The target is a glycosyltransferase family 4 protein from Enterobacteriaceae, or possibly one domain of it. Its site combines strands and helices bearing nonpolar side chains, a loop with exposed polar groups, and several basic residues. The binder is a 72-residue helical miniprotein.

Target sequence: MKREGKIIVGSCAVITERKGLQHLVSAARFLPDKYRIVIVGDGPYKVNLMKHSAENIIFFERTLSAKLYMRYFDIYAMTSLSEGFGLAAVEAVLEGCHLICSNIDTFKELFGENCSYFELEKPSSLVDAIENAELKTGNKLLSYVREKFSGENMLKGYLRIYYSNDKKK

Starting binder sequence: GKSPEERIKEYIELLKEFGKYQMKGEIDKAFEVLHKLAKINDKAEIEGDKELLEKLDKLFIEHQKAMKELNQ

Here is the predicted structure of the unmutated complex.
């Protein structure tokens, strides 16, 4: 039954506190029944997330094939407190997700006005961003990302990031 | 281990099971199958088998395209 399926909100990460997934876990408590939250990965902060989990959240171990999950997600939540480049966000857009990012400078520089943002300082803003996601319209961000990260531009972008001291992923 | 052909056959069977749960709206079960699919991809990547990875990726993309058409 196609109209009775849930909306999948996902994230794939090495789970550290810096990735801010505690914001997604907190938001889950206020989301309507139609939302399912999926967190894929492992890391030192995972136990903390699971202690504060909710019934609409499911966890999976890390994978080299995050794009399979991204292709099944409707919304990708990049909740990071800080990021060097944010490659997972770019990958999620390329795999067809509606992207919601925290309001940090890295994501504003990367996506500009083409992304949906939530405010790390305002817990309700993530819930609002998820509930207001327009999943059925054309994805302006996808077009933007494809142009910005075309073949030659991709190489130049990756080289710049690799030499910017943010290589931990 | 299994041959690439055997892995492709297993992958196709798992895609059928994945699609069954997707159509039923059984999200948790669908993700359990997706996890098994991901493990097959991970093994091929660890082994460096680019040709197998391309075939698996194509199968998955076509599966998701078909699922979207059924849900329209």
């Amino acid at each position: 039954m196609k109209r009775e399926g849930k909306i999948i909100v996902g994230s794939c990460a090495v789970i550290t506190e810096r990735k801010g997934l505690q914001h997604l876990v907190s938001a889950a408590r206020f989301l309507p029944d139609k939302y399912r939250i999926v967190i894929v990965g492992d890391g030192p902060y995972k136990v903390n997330l699971m202690k504060h989990s909710a019934e609409n959240i499911i966890f999976f171990e890390r994978t080299l094939s995050a794009k399979l999950y991204m292709r099944y997600f409707d919304i990708y939540a990049m909740t990071s407190l800080s990021e060097g480049f944010g490659l997972a966000a770019v990958e999620a857009v390329l795999e067809g997700c509606h992207l919601i990012c925290s309001n940090i400078d890295t994501f504003k520089e990367l996506f500009g006005e083409n992304c949906s943002y939530f405010e790390l300082e305002k817990p309700s803003s993530l819930v609002d961003a998820i509930e207001n996601a327009e999943l059925k319209t054309g994805n302006k961000l996808l077009s933007y990302v494809r142009e910005k990260f075309s073949g030659e531009n991709m190489l130049k972008g990756y080289l710049r990031i690799y030499y910017s001291n943010d290589k931990k992923k | 281990g299994k041959s690439p052909e055997e892995r492709i056959k297993e992958y196709i069977e798992l895609l059928k099971e994945f699609g069954k749960y997707q159509m039923k709206g059984e999200i948790d079960k669908a993700f359990e199958v997706l996890h098994k699919l991901a493990k097959i991809n991970d093994k091929a990547e660890i082994e460096g088998d680019k040709e197998l990875l391309e075939k698996l990726d194509k199968l998955f993309i076509e599966h998701q395209k078909a699922m979207k058409e059924l849900n329209q």

The binder's second helix supplies most of the starting contacts, stretching from target Ile8 and Arg36, past Phe60, Tyr69 and Tyr72, to the loop running from Glu61 to Ser65. The third helix meets target Lys67, Leu68 and Arg71. All structures and binding outcomes here come from computation, not measurement. Each trial makes replacements in the working design, the best binder so far, and is compared with it.

Trial 1 makes Phe31Ile and Ile61Glu, and predicted affinity falls. In the second helix, the Phe31 ring lies against target Ile8, Val38, Phe60, Tyr69, Tyr72 and Phe73; the smaller isoleucine reaches only Phe60 and Tyr72. In the third helix, Glu61 only grazes target Arg71, where isoleucine packed, and forms no salt bridge. Lost nonpolar contact at either position could be responsible. The starting binder remains the working design.

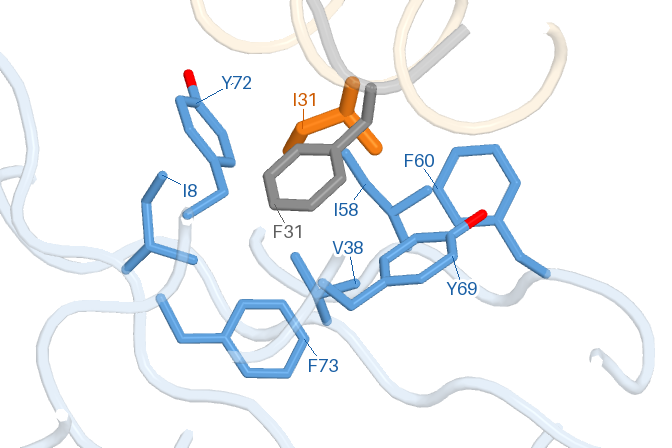
Phe31Ile, with the old side chain gray, the new one orange, and target residues including Ile8, Phe60, Tyr69 and Tyr72 blue. Throughout, dashed lines are the polar contacts of just the one model drawn; the text follows the consensus of the predictions, so the two can differ.

Trial 2, Ala30Glu with Lys39Glu, gives a much poorer predicted binder that cannot be placed reliably on the target. Ala30 touched target Tyr72, and Lys39 formed a salt bridge with target Glu61. Reversing that charge plausibly turns attraction into repulsion, though the acid introduced beside the tyrosine may also contribute.

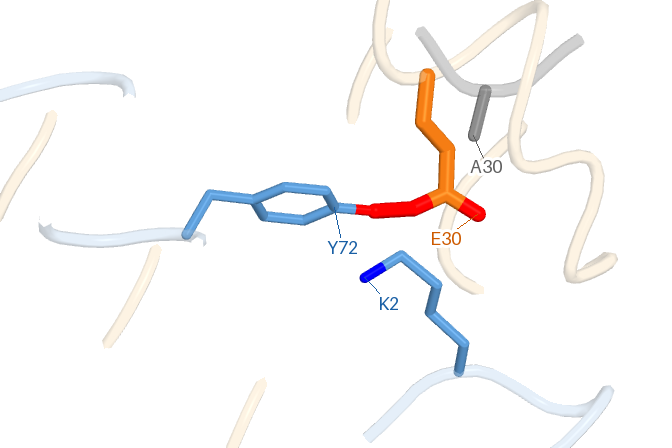
Ala30Glu with target Lys2 and Tyr72.

With Ile27Gln and Lys39Val in trial 3, predicted affinity falls steeply, and the binding geometry is again uncertain. Ile27, early in the second helix, rested on target Lys6, Ile8 and Arg36. Glutamine puts a polar amide in that spot, while valine cannot pair with target Glu61 and is less suited to a helix than lysine.

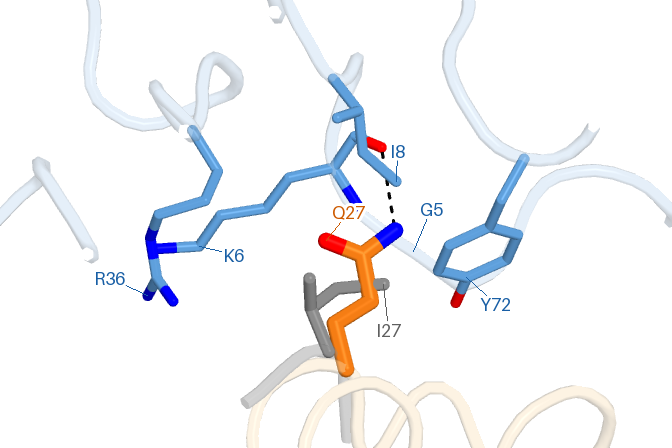
Ile27Gln with target Lys6, Ile8, Arg36 and Tyr72.

Trial 4 introduces Asp42Thr and Glu45Asp, leaving predicted affinity essentially unchanged. Asp42 made hydrogen bonds to the target loop at Thr63, Ser65 and the backbone of Leu64 and Ser65. Threonine still touches Leu64 and bonds to Ser65, and the backbone of binder Ala38 now bonds to Ser65 too, perhaps compensating. The shorter Asp45 loses glutamate's contact with target Leu64. Binder Lys39 also loses its salt bridge, so that pairing appears dispensable here. The working design stays as it was.

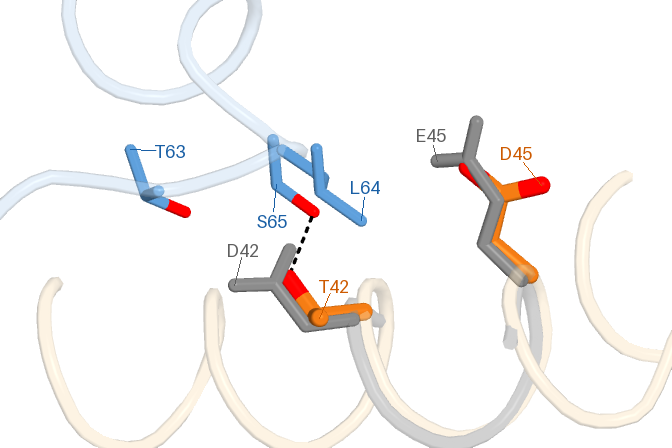
Asp42Thr and Glu45Asp with target Thr63, Leu64 and Ser65.

Trial 5 pairs His35Phe with Asp42Arg, and the result is a far poorer predicted binder. His35, midway along the second helix, lay against target Phe60 and hydrogen-bonded to Glu61 and Tyr69. Phenylalanine cannot make those bonds and only brushes Tyr69. Arg42 touches target Leu64 but makes none of aspartate's hydrogen bonds. The binder shifts and both salt bridges of its second helix disappear, suggesting that the replaced polar residues help set its position.

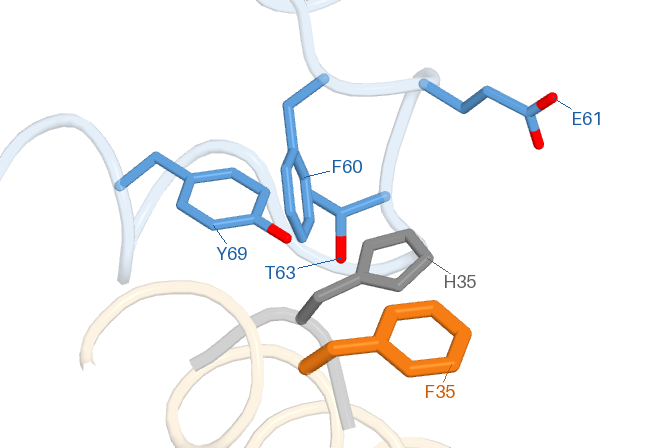
His35Phe with target Phe60, Glu61, Thr63 and Tyr69.

In trial 6, His35Phe is combined with Lys39Glu; predicted affinity drops sharply, and no dependable complex emerges. Both original side chains engaged target Glu61. That carboxylate would now be offered a nonpolar ring and a like charge, a likely mismatch.

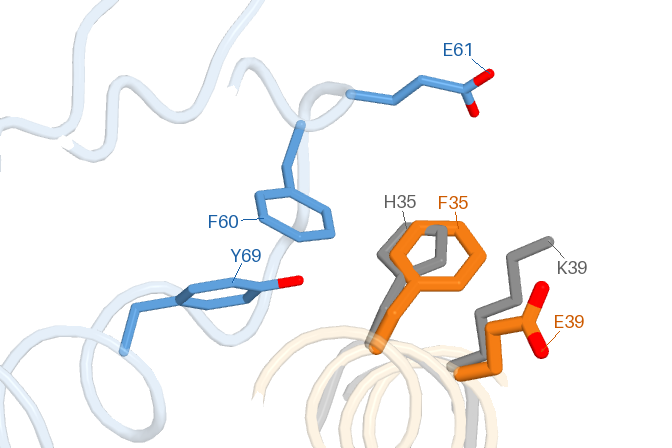
His35Phe and Lys39Glu with target Phe60, Glu61 and Tyr69.

Trial 7 brings Asp28Gln, Phe31Met, Leu34Arg and Phe60Tyr, making a much poorer predicted binder of uncertain placement. Gln28 lacks the charge that paired with target Arg36, and Met31 lacks the broad aromatic face. Arg34 puts a charge where leucine nestled against target Leu68, Tyr69 and Tyr72, and binder Tyr60 adds a hydroxyl to the ring that met target Leu68 and Arg71. Burying arginine would probably be costly, but the effects cannot be separated.

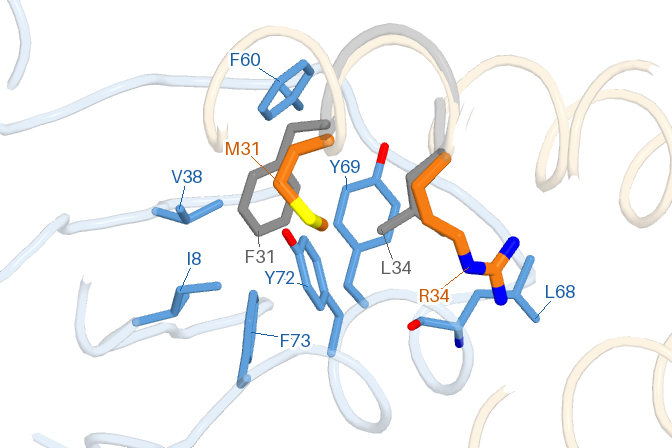
Phe31Met and Leu34Arg, superimposed on the earlier design's pose, with target Phe60, Leu68, Tyr69 and Tyr72.

Phe31Arg and Asp42Glu make up trial 8, in which predicted affinity falls heavily and the model finds no convincing fit. Arginine would bring a charge into the nonpolar patch that Phe31 covered. Glutamate keeps the charge of Asp42, but its extra methylene may carry the carboxylate past its partners in the target loop.

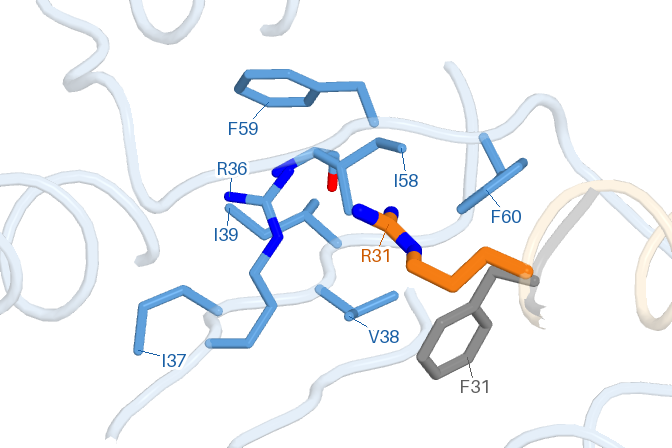
Phe31Arg, overlaid on the earlier design's pose, with target Arg36, Val38, Ile58 and Phe60.

Trial 9 combines Phe18Tyr with Asp42Glu and yields a far poorer predicted binder, also without a settled position. Phe18 reaches target Tyr72 from the first helix, and an added hydroxyl might fit badly there. Still, both glutamate and arginine at position 42 accompany large losses while threonine is tolerated, hinting that the loop prefers a short partner.

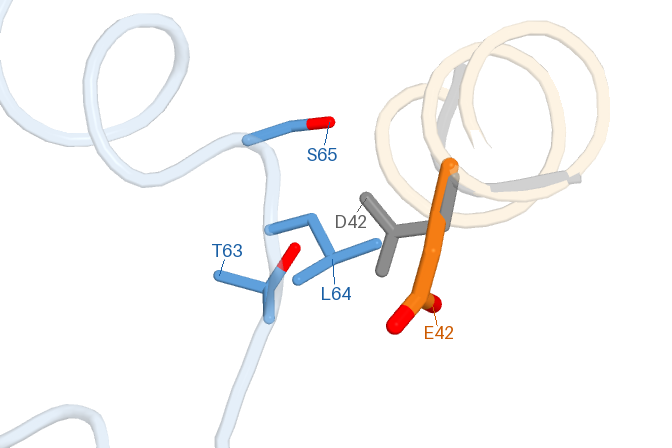
Asp42Glu, laid over the earlier design's pose, with target Thr63, Leu64 and Ser65.

Trial 10 tests Ile46Phe and Asn71Gln, and predicted affinity falls a long way. Phe46 does not sustain isoleucine's contact with target Leu64, and Gln71, near the binder's C terminus, has only a glancing contact with target Lys2, on which asparagine rested. These modest differences do not readily explain so large a drop.

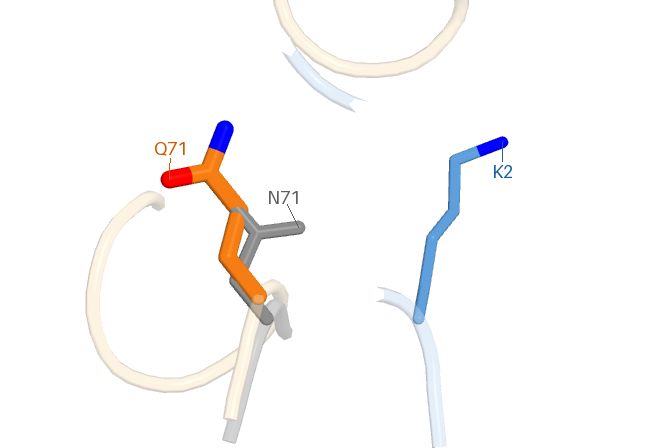
Asn71Gln with target Lys2.

Trial 11 applies Ile27Met, Asp28Glu, Leu34Gln and Lys39Tyr, producing a much poorer predicted binder whose orientation is unresolved. The first two lengthen side chains that met target Arg36. Gln34 makes a nonpolar contact position polar, and Tyr39 removes the charge facing target Glu61. Any of these could matter. The starting binder is still the working design.

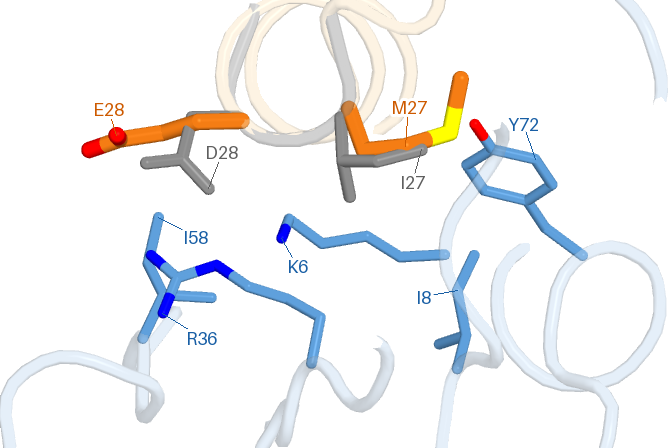
Ile27Met and Asp28Glu, placed on the earlier design's pose, with target Lys6, Ile8, Arg36 and Ile58.

With Arg7Leu and Gln64Lys in trial 12, predicted affinity rises. Position 7, in the first helix, has no lasting target contact in either form. In the third helix, Lys64 keeps glutamine's hydrogen bond to the target Arg71 backbone and also lies against Tyr72, a contact suited to its long aliphatic stem. Binder Phe60 gains contact with that tyrosine as Gln22, Ala30 and Leu34 lose it, while binder Glu32 meets target Phe60. This repacking may underlie the gain. Both replacements enter the working design.

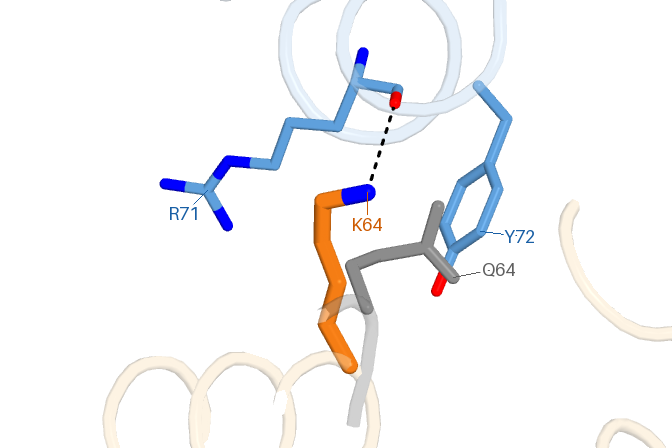
Gln64Lys with target Arg71 and Tyr72.

Trial 13, comprising Asp28Trp, His35Leu, Asn41Gln and Glu45Ile, gives a far poorer predicted binder. Trp28 spreads over target Arg36, Asn56 and Ile58 but forfeits the salt bridge. Leu35 still touches target Phe60 and Glu61 but loses the hydrogen bond to Tyr69. Gln41 fits more closely against target Ser65 and Leu68, and Ile45 keeps the contact with Leu64. The added packing seems not to repay the lost polar interactions, and none of these replacements is kept.

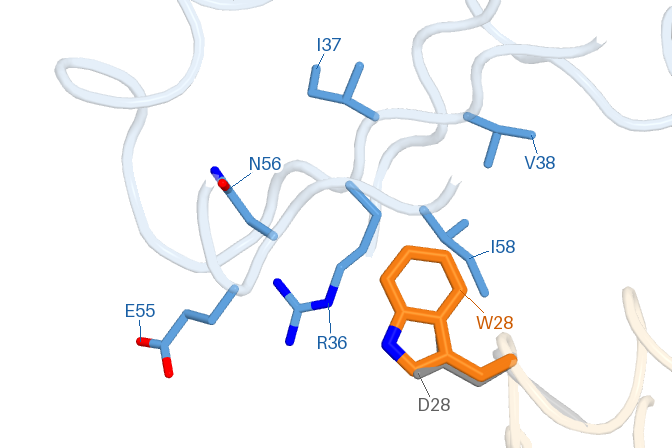
Asp28Trp with target Arg36, Asn56 and Ile58.

Trial 14 makes Phe18Met and Asn41Met, and the variant is a better predicted binder. Asn41 scarcely reached target Leu68, whereas the longer, nonpolar methionine packs against it, a plausible source of the gain. Met18 only skims target Tyr72, but binder Gln22 now hydrogen-bonds to that residue and Leu34 touches it again. Binder Ile61 regains contact with target Arg71, while Lys64 loses its hydrogen bond. Both methionines are carried forward.

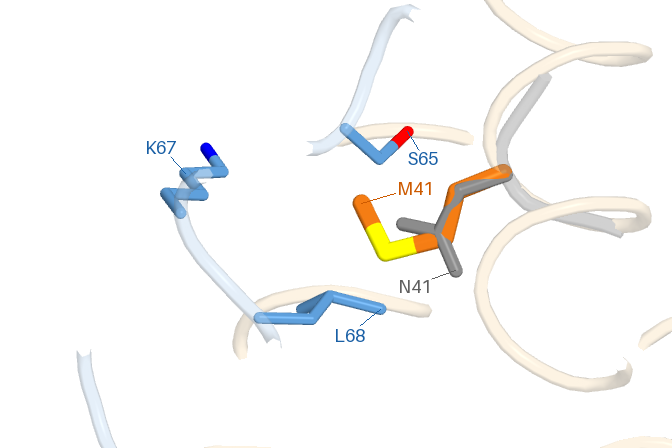
Asn41Met with target Ser65, Lys67 and Leu68.

Trial 15 introduces Ala30Arg, Leu53Glu, Glu69Lys and Leu70Ala, and predicted affinity rises. Ala30 had lost touch with target Tyr72; arginine is long enough to lie against it. Binder Met41 also picks up target Ser65. The other replacements sit in the third helix without persistent target contacts, but could act indirectly, so Arg30 cannot take sole credit. All four join the working design.

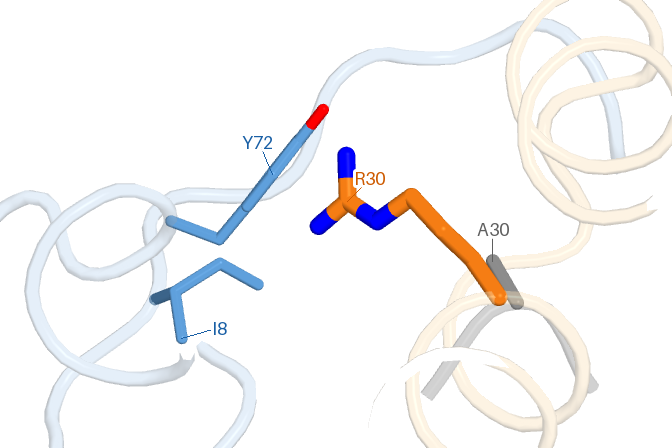
Ala30Arg with target Ile8 and Tyr72.

This design is the best overall, a far better predicted binder than the start, with a confidently modelled interface.

Final binder sequence: GKSPEELIKEYIELLKEMGKYQMKGEIDKRFEVLHKLAKIMDKAEIEGDKELEEKLDKLFIEHKKAMKKANQ

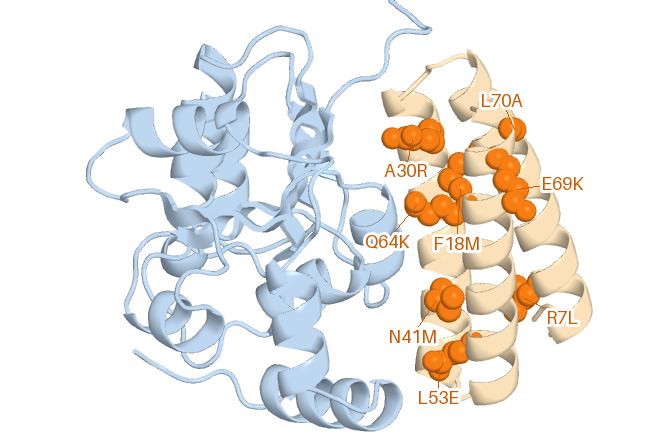
The final complex, with the target pale blue, the binder pale orange, and side chains that differ from the start as orange spheres.

Because replacements always came in groups, preferences at single positions remain inferences. The predictions favor a nonpolar center, with binder Phe31 covering the target's aromatic patch and Leu34 and Met41 against target Leu68. Around it they favor His35 bonding to target Tyr69, a short hydrogen-bonding residue at position 42 facing the loop, and Ile46 on target Leu64. Long side chains such as Arg30 and Lys64 appear to suit target Tyr72. The favored design also keeps complementary charges, pairing binder Asp28 with target Arg36, Lys39 with Glu61, and Asp57 with Lys67 and Arg71, although binder Lys50 sits near the like charge of target Arg160. The predictions weigh against shrinking Phe31, putting polar or charged groups at positions 31 and 34, facing target Glu61 with an acid, lengthening residue 42, and trading the polar contacts of Asp28 and His35 for nonpolar bulk.